# Sequence changes in a minibinder against an Aeromicrobium AMP-dependent synthetase/ligase domain-containing protein

The target is an AMP-dependent synthetase/ligase domain-containing protein from Aeromicrobium.

Target sequence: MSSLAFEALDRHVIGGRADDLAVAGAARPVTYARLLELSAALGGGLRLLGVEPGTSVDLRVEPGLDQVVAVLAVVRLHLEVAEGGDPRLGGADPLRVHLGTDEYEWDTVLKAGAGNPAGAAERDPEGYSDRMRARFGHLLDPLLGGGTVTL

Starting binder sequence: SSTAEITAEGREGVSVRATRRRRDGRTTYLVEATVENAAGEDVEFYGVYRIAPDGSRELQVHKDSDVELTDEEAAERIEEIREVLEEAIR

All structures and outcomes described here are computed predictions, and none has been checked by experiment.

## 1. G47S

G47S is predicted to impair binding severely relative to the starting design. The binder's loop residue G47 grazes target A112, whereas the serine variant cannot be placed reliably. This loop may need glycine's small size or backbone freedom.

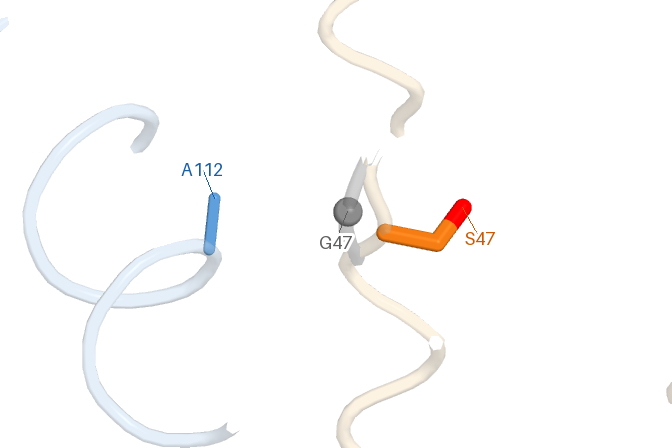
G47S near target A112, with the old side chain in gray, the new one in orange and target residues in blue. Each close-up shows one of several predicted models, with close polar atoms joined by dashes; only those that persist from model to model count as bonds in the text.

## 2. L30K

L30K is also predicted to impair binding greatly. From binder strand 3, L30 rests against target Y104, T108 and V109; with lysine, no dependable complex emerges. Burying a charge in this largely nonpolar patch is probably costly.

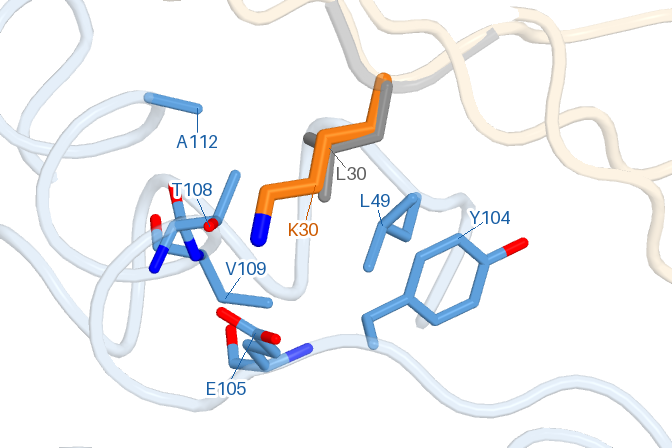
L30K, overlaid on the earlier design's pose, with target L49, Y104, E105, T108, V109 and A112.

## 3. A4G/R21I

Together, A4G/R21I sharply impair predicted binding. Binder A4 is a loop residue without lasting target contact, while R21, in strand 2, lies against target L99 and Y104. The variant's placement is uncertain. Losing arginine is the likelier cause, although the changes are not separated.

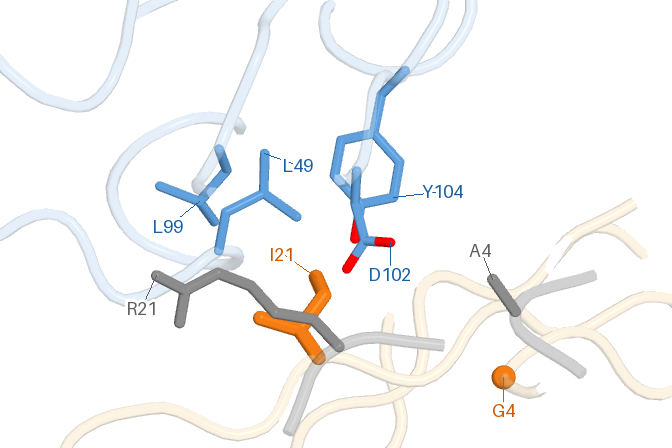
R21I and A4G, with target L49, L99, D102 and Y104.

## 4. H62N/D64F

H62N/D64F leaves predicted binding about the same and is not kept. H62, in binder strand 6, hydrogen-bonds to the backbone of target K111 and G115 and sits against A112 and G115. Asparagine retains only the G115 packing. Meanwhile, binder loop position 64 goes from brushing target K111 to lying against K111 and A114, so phenylalanine's added surface may offset the lost bonds.

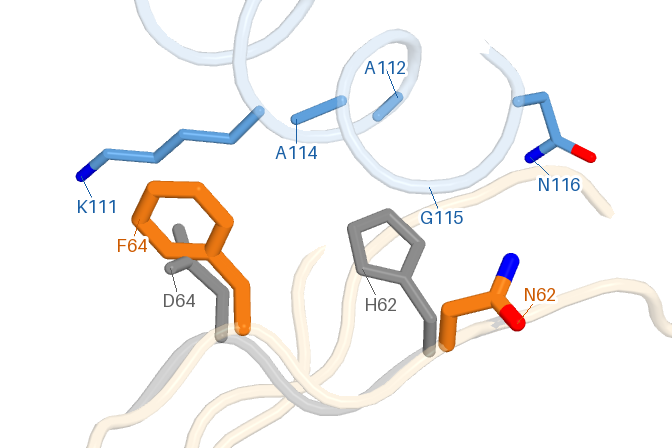
H62N/D64F, with target K111, A112, A114, G115 and N116.

## 5. E32D/H62S

E32D/H62S is predicted to impair binding severely. Binder E32, in strand 3, initially makes only marginal contact with target T108, and the variant has no trustworthy bound arrangement. Serine is probably too short to replace histidine's contacts, with no F64 to compensate, but E32D may also contribute.

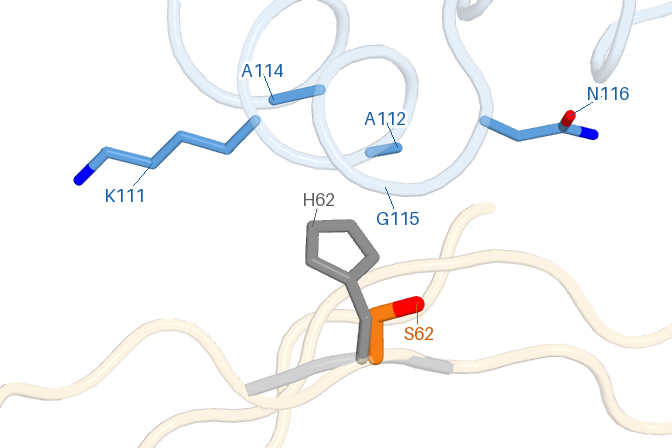
H62S, with target K111, A112, A114, G115 and N116.

## 6. L30A

With L30A, predicted binding is again greatly impaired. The complex becomes poorly defined once leucine no longer covers target Y104, T108 and V109. Alanine adds no charge, so this result and L30K together suggest a need for both bulk and hydrophobicity.

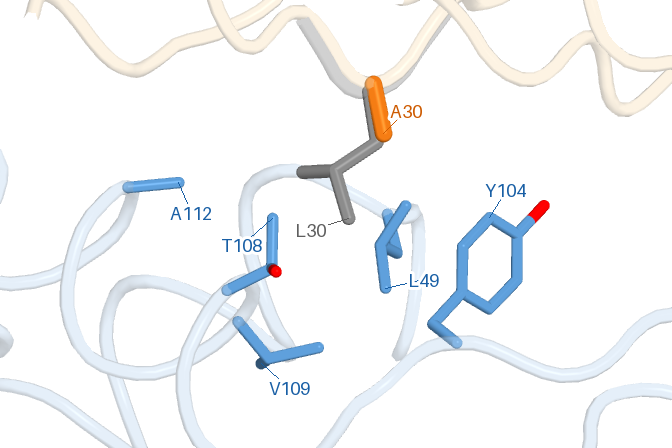
L30A, overlaid on the earlier design's pose, with target L49, Y104, T108, V109 and A112.

## 7. R21K

R21K is predicted to impair binding strongly. Although lysine preserves the charge, the binder can no longer be positioned with confidence. Arginine's reach and flat guanidinium group may suit the surface around target L99 and Y104 in a way that neither lysine nor isoleucine can.

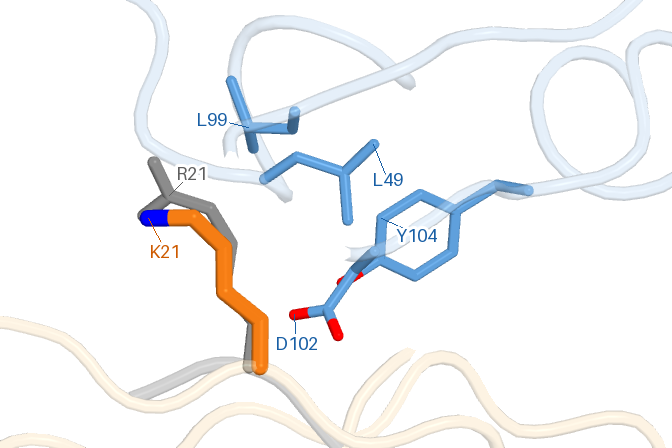
R21K, with target L49, L99, D102 and Y104.

## 8. R50L

R50L is predicted to impair binding. R50, in binder strand 5, just reaches target L48, while leucine makes no persistent contact. Elsewhere, binder Q60 loses its hydrogen bond to target N116, which may reflect a small shift across the interface.

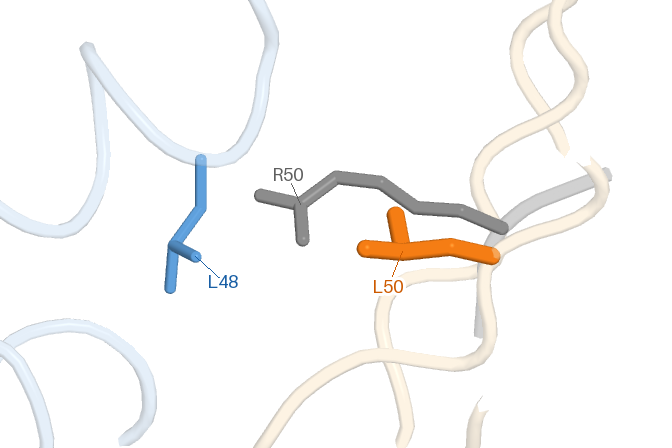
R50L, with target L48.

## 9. E32Q/E44V

The pair E32Q/E44V impairs predicted binding, so the starting sequence remains the best design so far. Binder position 32 still skims target T108, but position 44, in strand 4, loses its faint contact with target K111. A new salt bridge from binder D64 to K111 is apparently insufficient compensation. Removing two negative charges near this lysine may be unfavorable, though the contacts do not establish the cause.

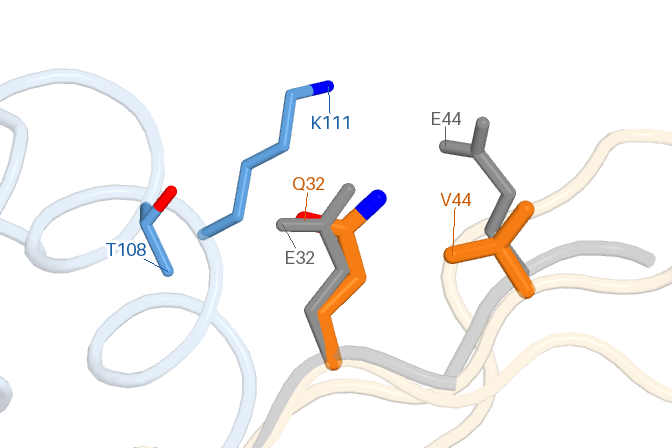
E32Q/E44V, with target T108 and K111.

## 10. T19K

T19K is predicted to improve binding and is carried forward. In binder strand 2, lysine preserves threonine's packing against target Y104 and adds a hydrogen bond to the backbone of target E103. Its long hydrocarbon stem and terminal amine plausibly serve both roles. The gain comes despite the loss of a salt bridge between binder R17 and target E105.

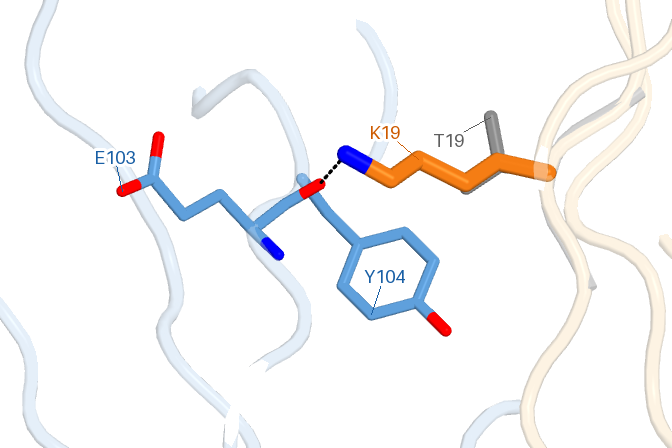
T19K, with target E103 and Y104.

## 11. D42E

Adding D42E to the T19K design has little effect on predicted binding, and the change is dropped. Neither acidic side chain engages the target consistently from this position in binder strand 4.

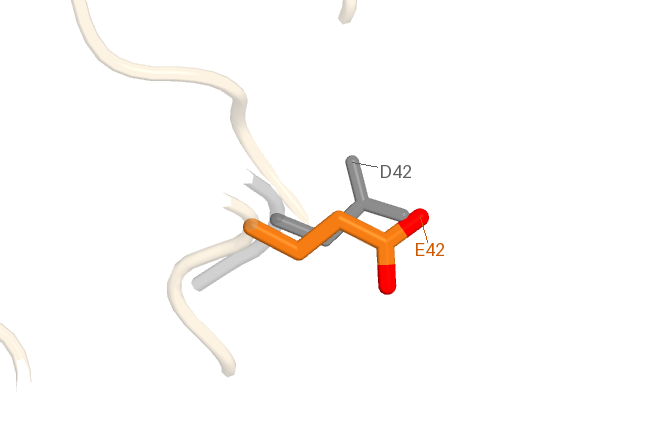
D42E, with no target residue near enough to show.

## 12. R21P/D64L

R21P/D64L is predicted to impair binding severely. In the best design so far, binder R21 hydrogen-bonds to the backbone of target L49 and leans on L99. Proline instead contacts target L49 and Y104 without that bond, while binder L64 fits more closely against target K111 than aspartate does. Proline cannot donate a hydrogen bond and often distorts strands, making it the likelier cause, though it is not tested alone.

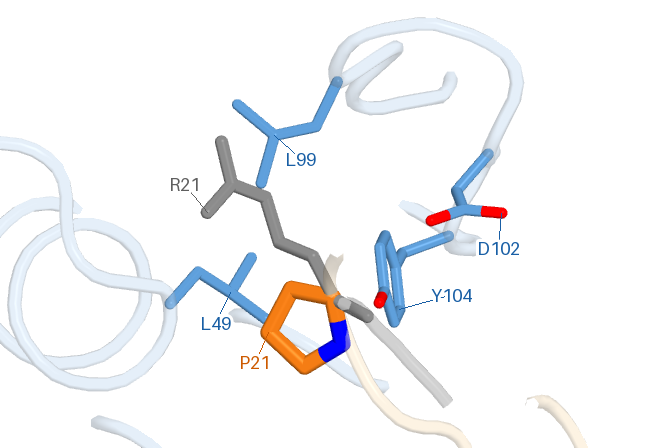
R21P, with target L49, L99, D102 and Y104.

## 13. R50F/E80A

R50F/E80A is predicted to improve binding, and both changes join T19K. Binder F50, like arginine, only grazes target L48, and position 80, in the binder's helix, has no stable target contact before or after. An aromatic ring could suit the nonpolar L48, but the contacts do not explain the gain, and neither change can be credited alone.

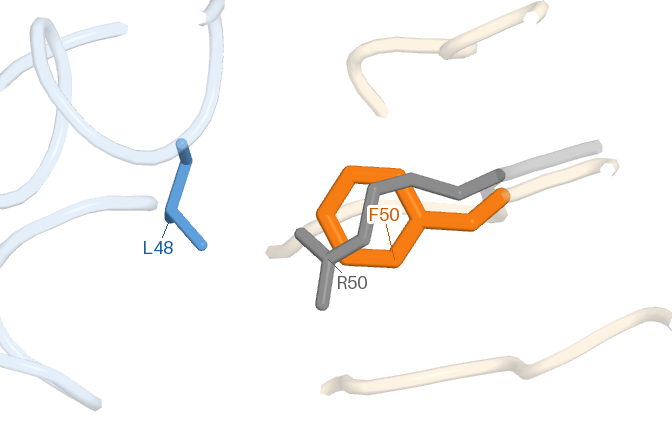
R50F, with target L48.

## 14. A4F/D64A

Relative to the best design so far, A4F/D64A is predicted to impair binding and is discarded. Binder position 4 still makes no sustained target contact, and A64 gives up aspartate's light contact with target K111. Losing a negative charge near that lysine may matter, but an effect of A4F cannot be excluded.

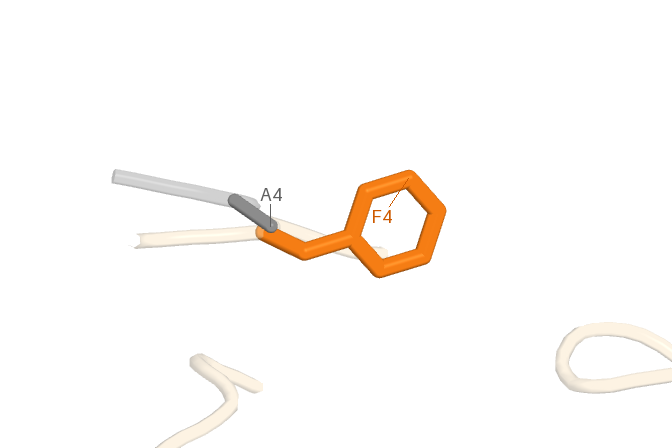
A4F, with no target residue near enough to show.

## 15. D64N

Predicted binding is essentially unchanged by D64N, which is not retained. The binder's asparagine settles more fully against target K111 than aspartate does. A negative charge at position 64 therefore seems dispensable, at least when the side chain maintains contact.

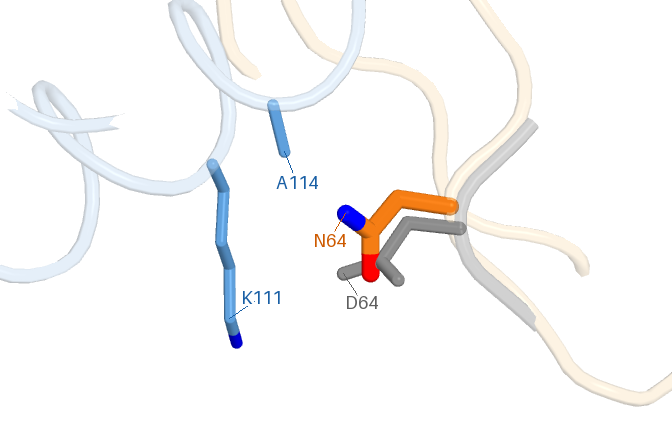
D64N, with target K111 and A114.

## 16. R23K

R23K is predicted to improve binding and is kept. Binder R23, in strand 2, hydrogen-bonds to the backbone of target G50 in the starting design but has no lasting contact in the best design so far. Lysine restores that bond and adds a salt bridge with target E52. Its compact amine may fit this loop better than arginine's broader tip.

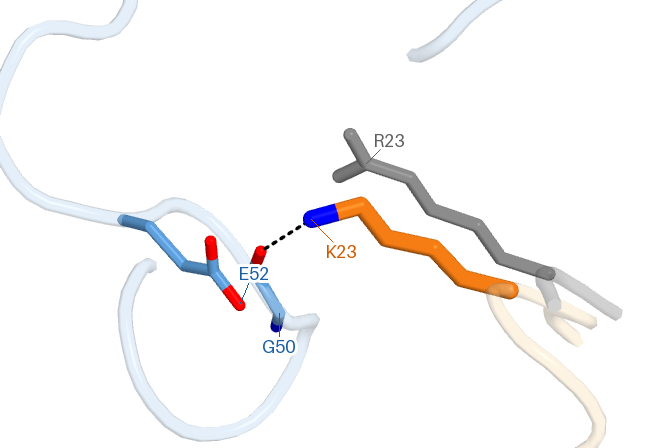
R23K, with target G50 and E52.

## Final design and target preferences

The best design overall carries T19K/R23K/R50F/E80A. Its interface is modelled with confidence, and the changes together are predicted to improve binding greatly over the start.

Final binder sequence: SSTAEITAEGREGVSVRAKRRRKDGRTTYLVEATVENAAGEDVEFYGVYFIAPDGSRELQVHKDSDVELTDEEAAERIEAIREVLEEAIR

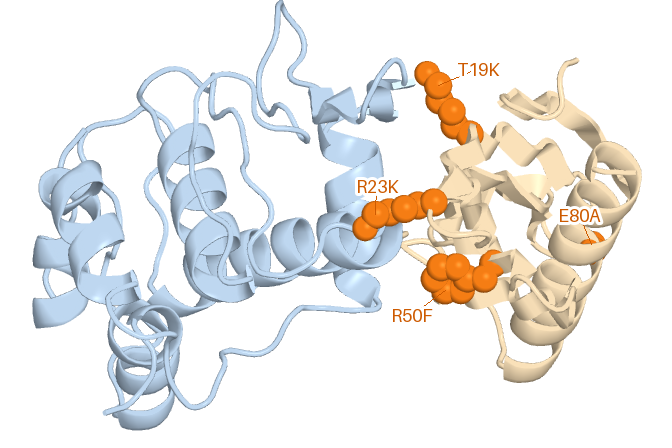
The whole final complex, with the target in pale blue, the binder in pale orange and side chains that differ from the start as orange spheres.

Along binder strand 2, the predictions favor long, basic side chains that hydrogen-bond to the target backbone: K19 to E103, R21 to L49 and K23 to G50. These also contact target Y104, L99 and E52, respectively, and the backbone of binder R20 bonds to target Y104. Shape appears to matter beyond charge, since position 21 prefers arginine to lysine and position 23 the reverse.

Against the target's helical residues, the predictions favor a bulky nonpolar side chain at binder position 30 and glycine at 47. Binder H62 supplies hydrogen bonds to the backbone of target K111 and G115, and its replacement is tolerated only in H62N/D64F. In the final model, binder V48 and F50 both rest against target L48, binder Y46 covers target T108 and K111, and binder E32 hydrogen-bonds to target T108. Binder position 64 seems more permissive, accepting aspartate or asparagine beside target K111.

The predictions argue against shrinking or charging binder L30, adding a side chain at G47, replacing R21, or placing leucine at 50. They also disfavor E32D/H62S, E32Q/E44V and A4F/D64A, although the individual contributions within those pairs remain unresolved.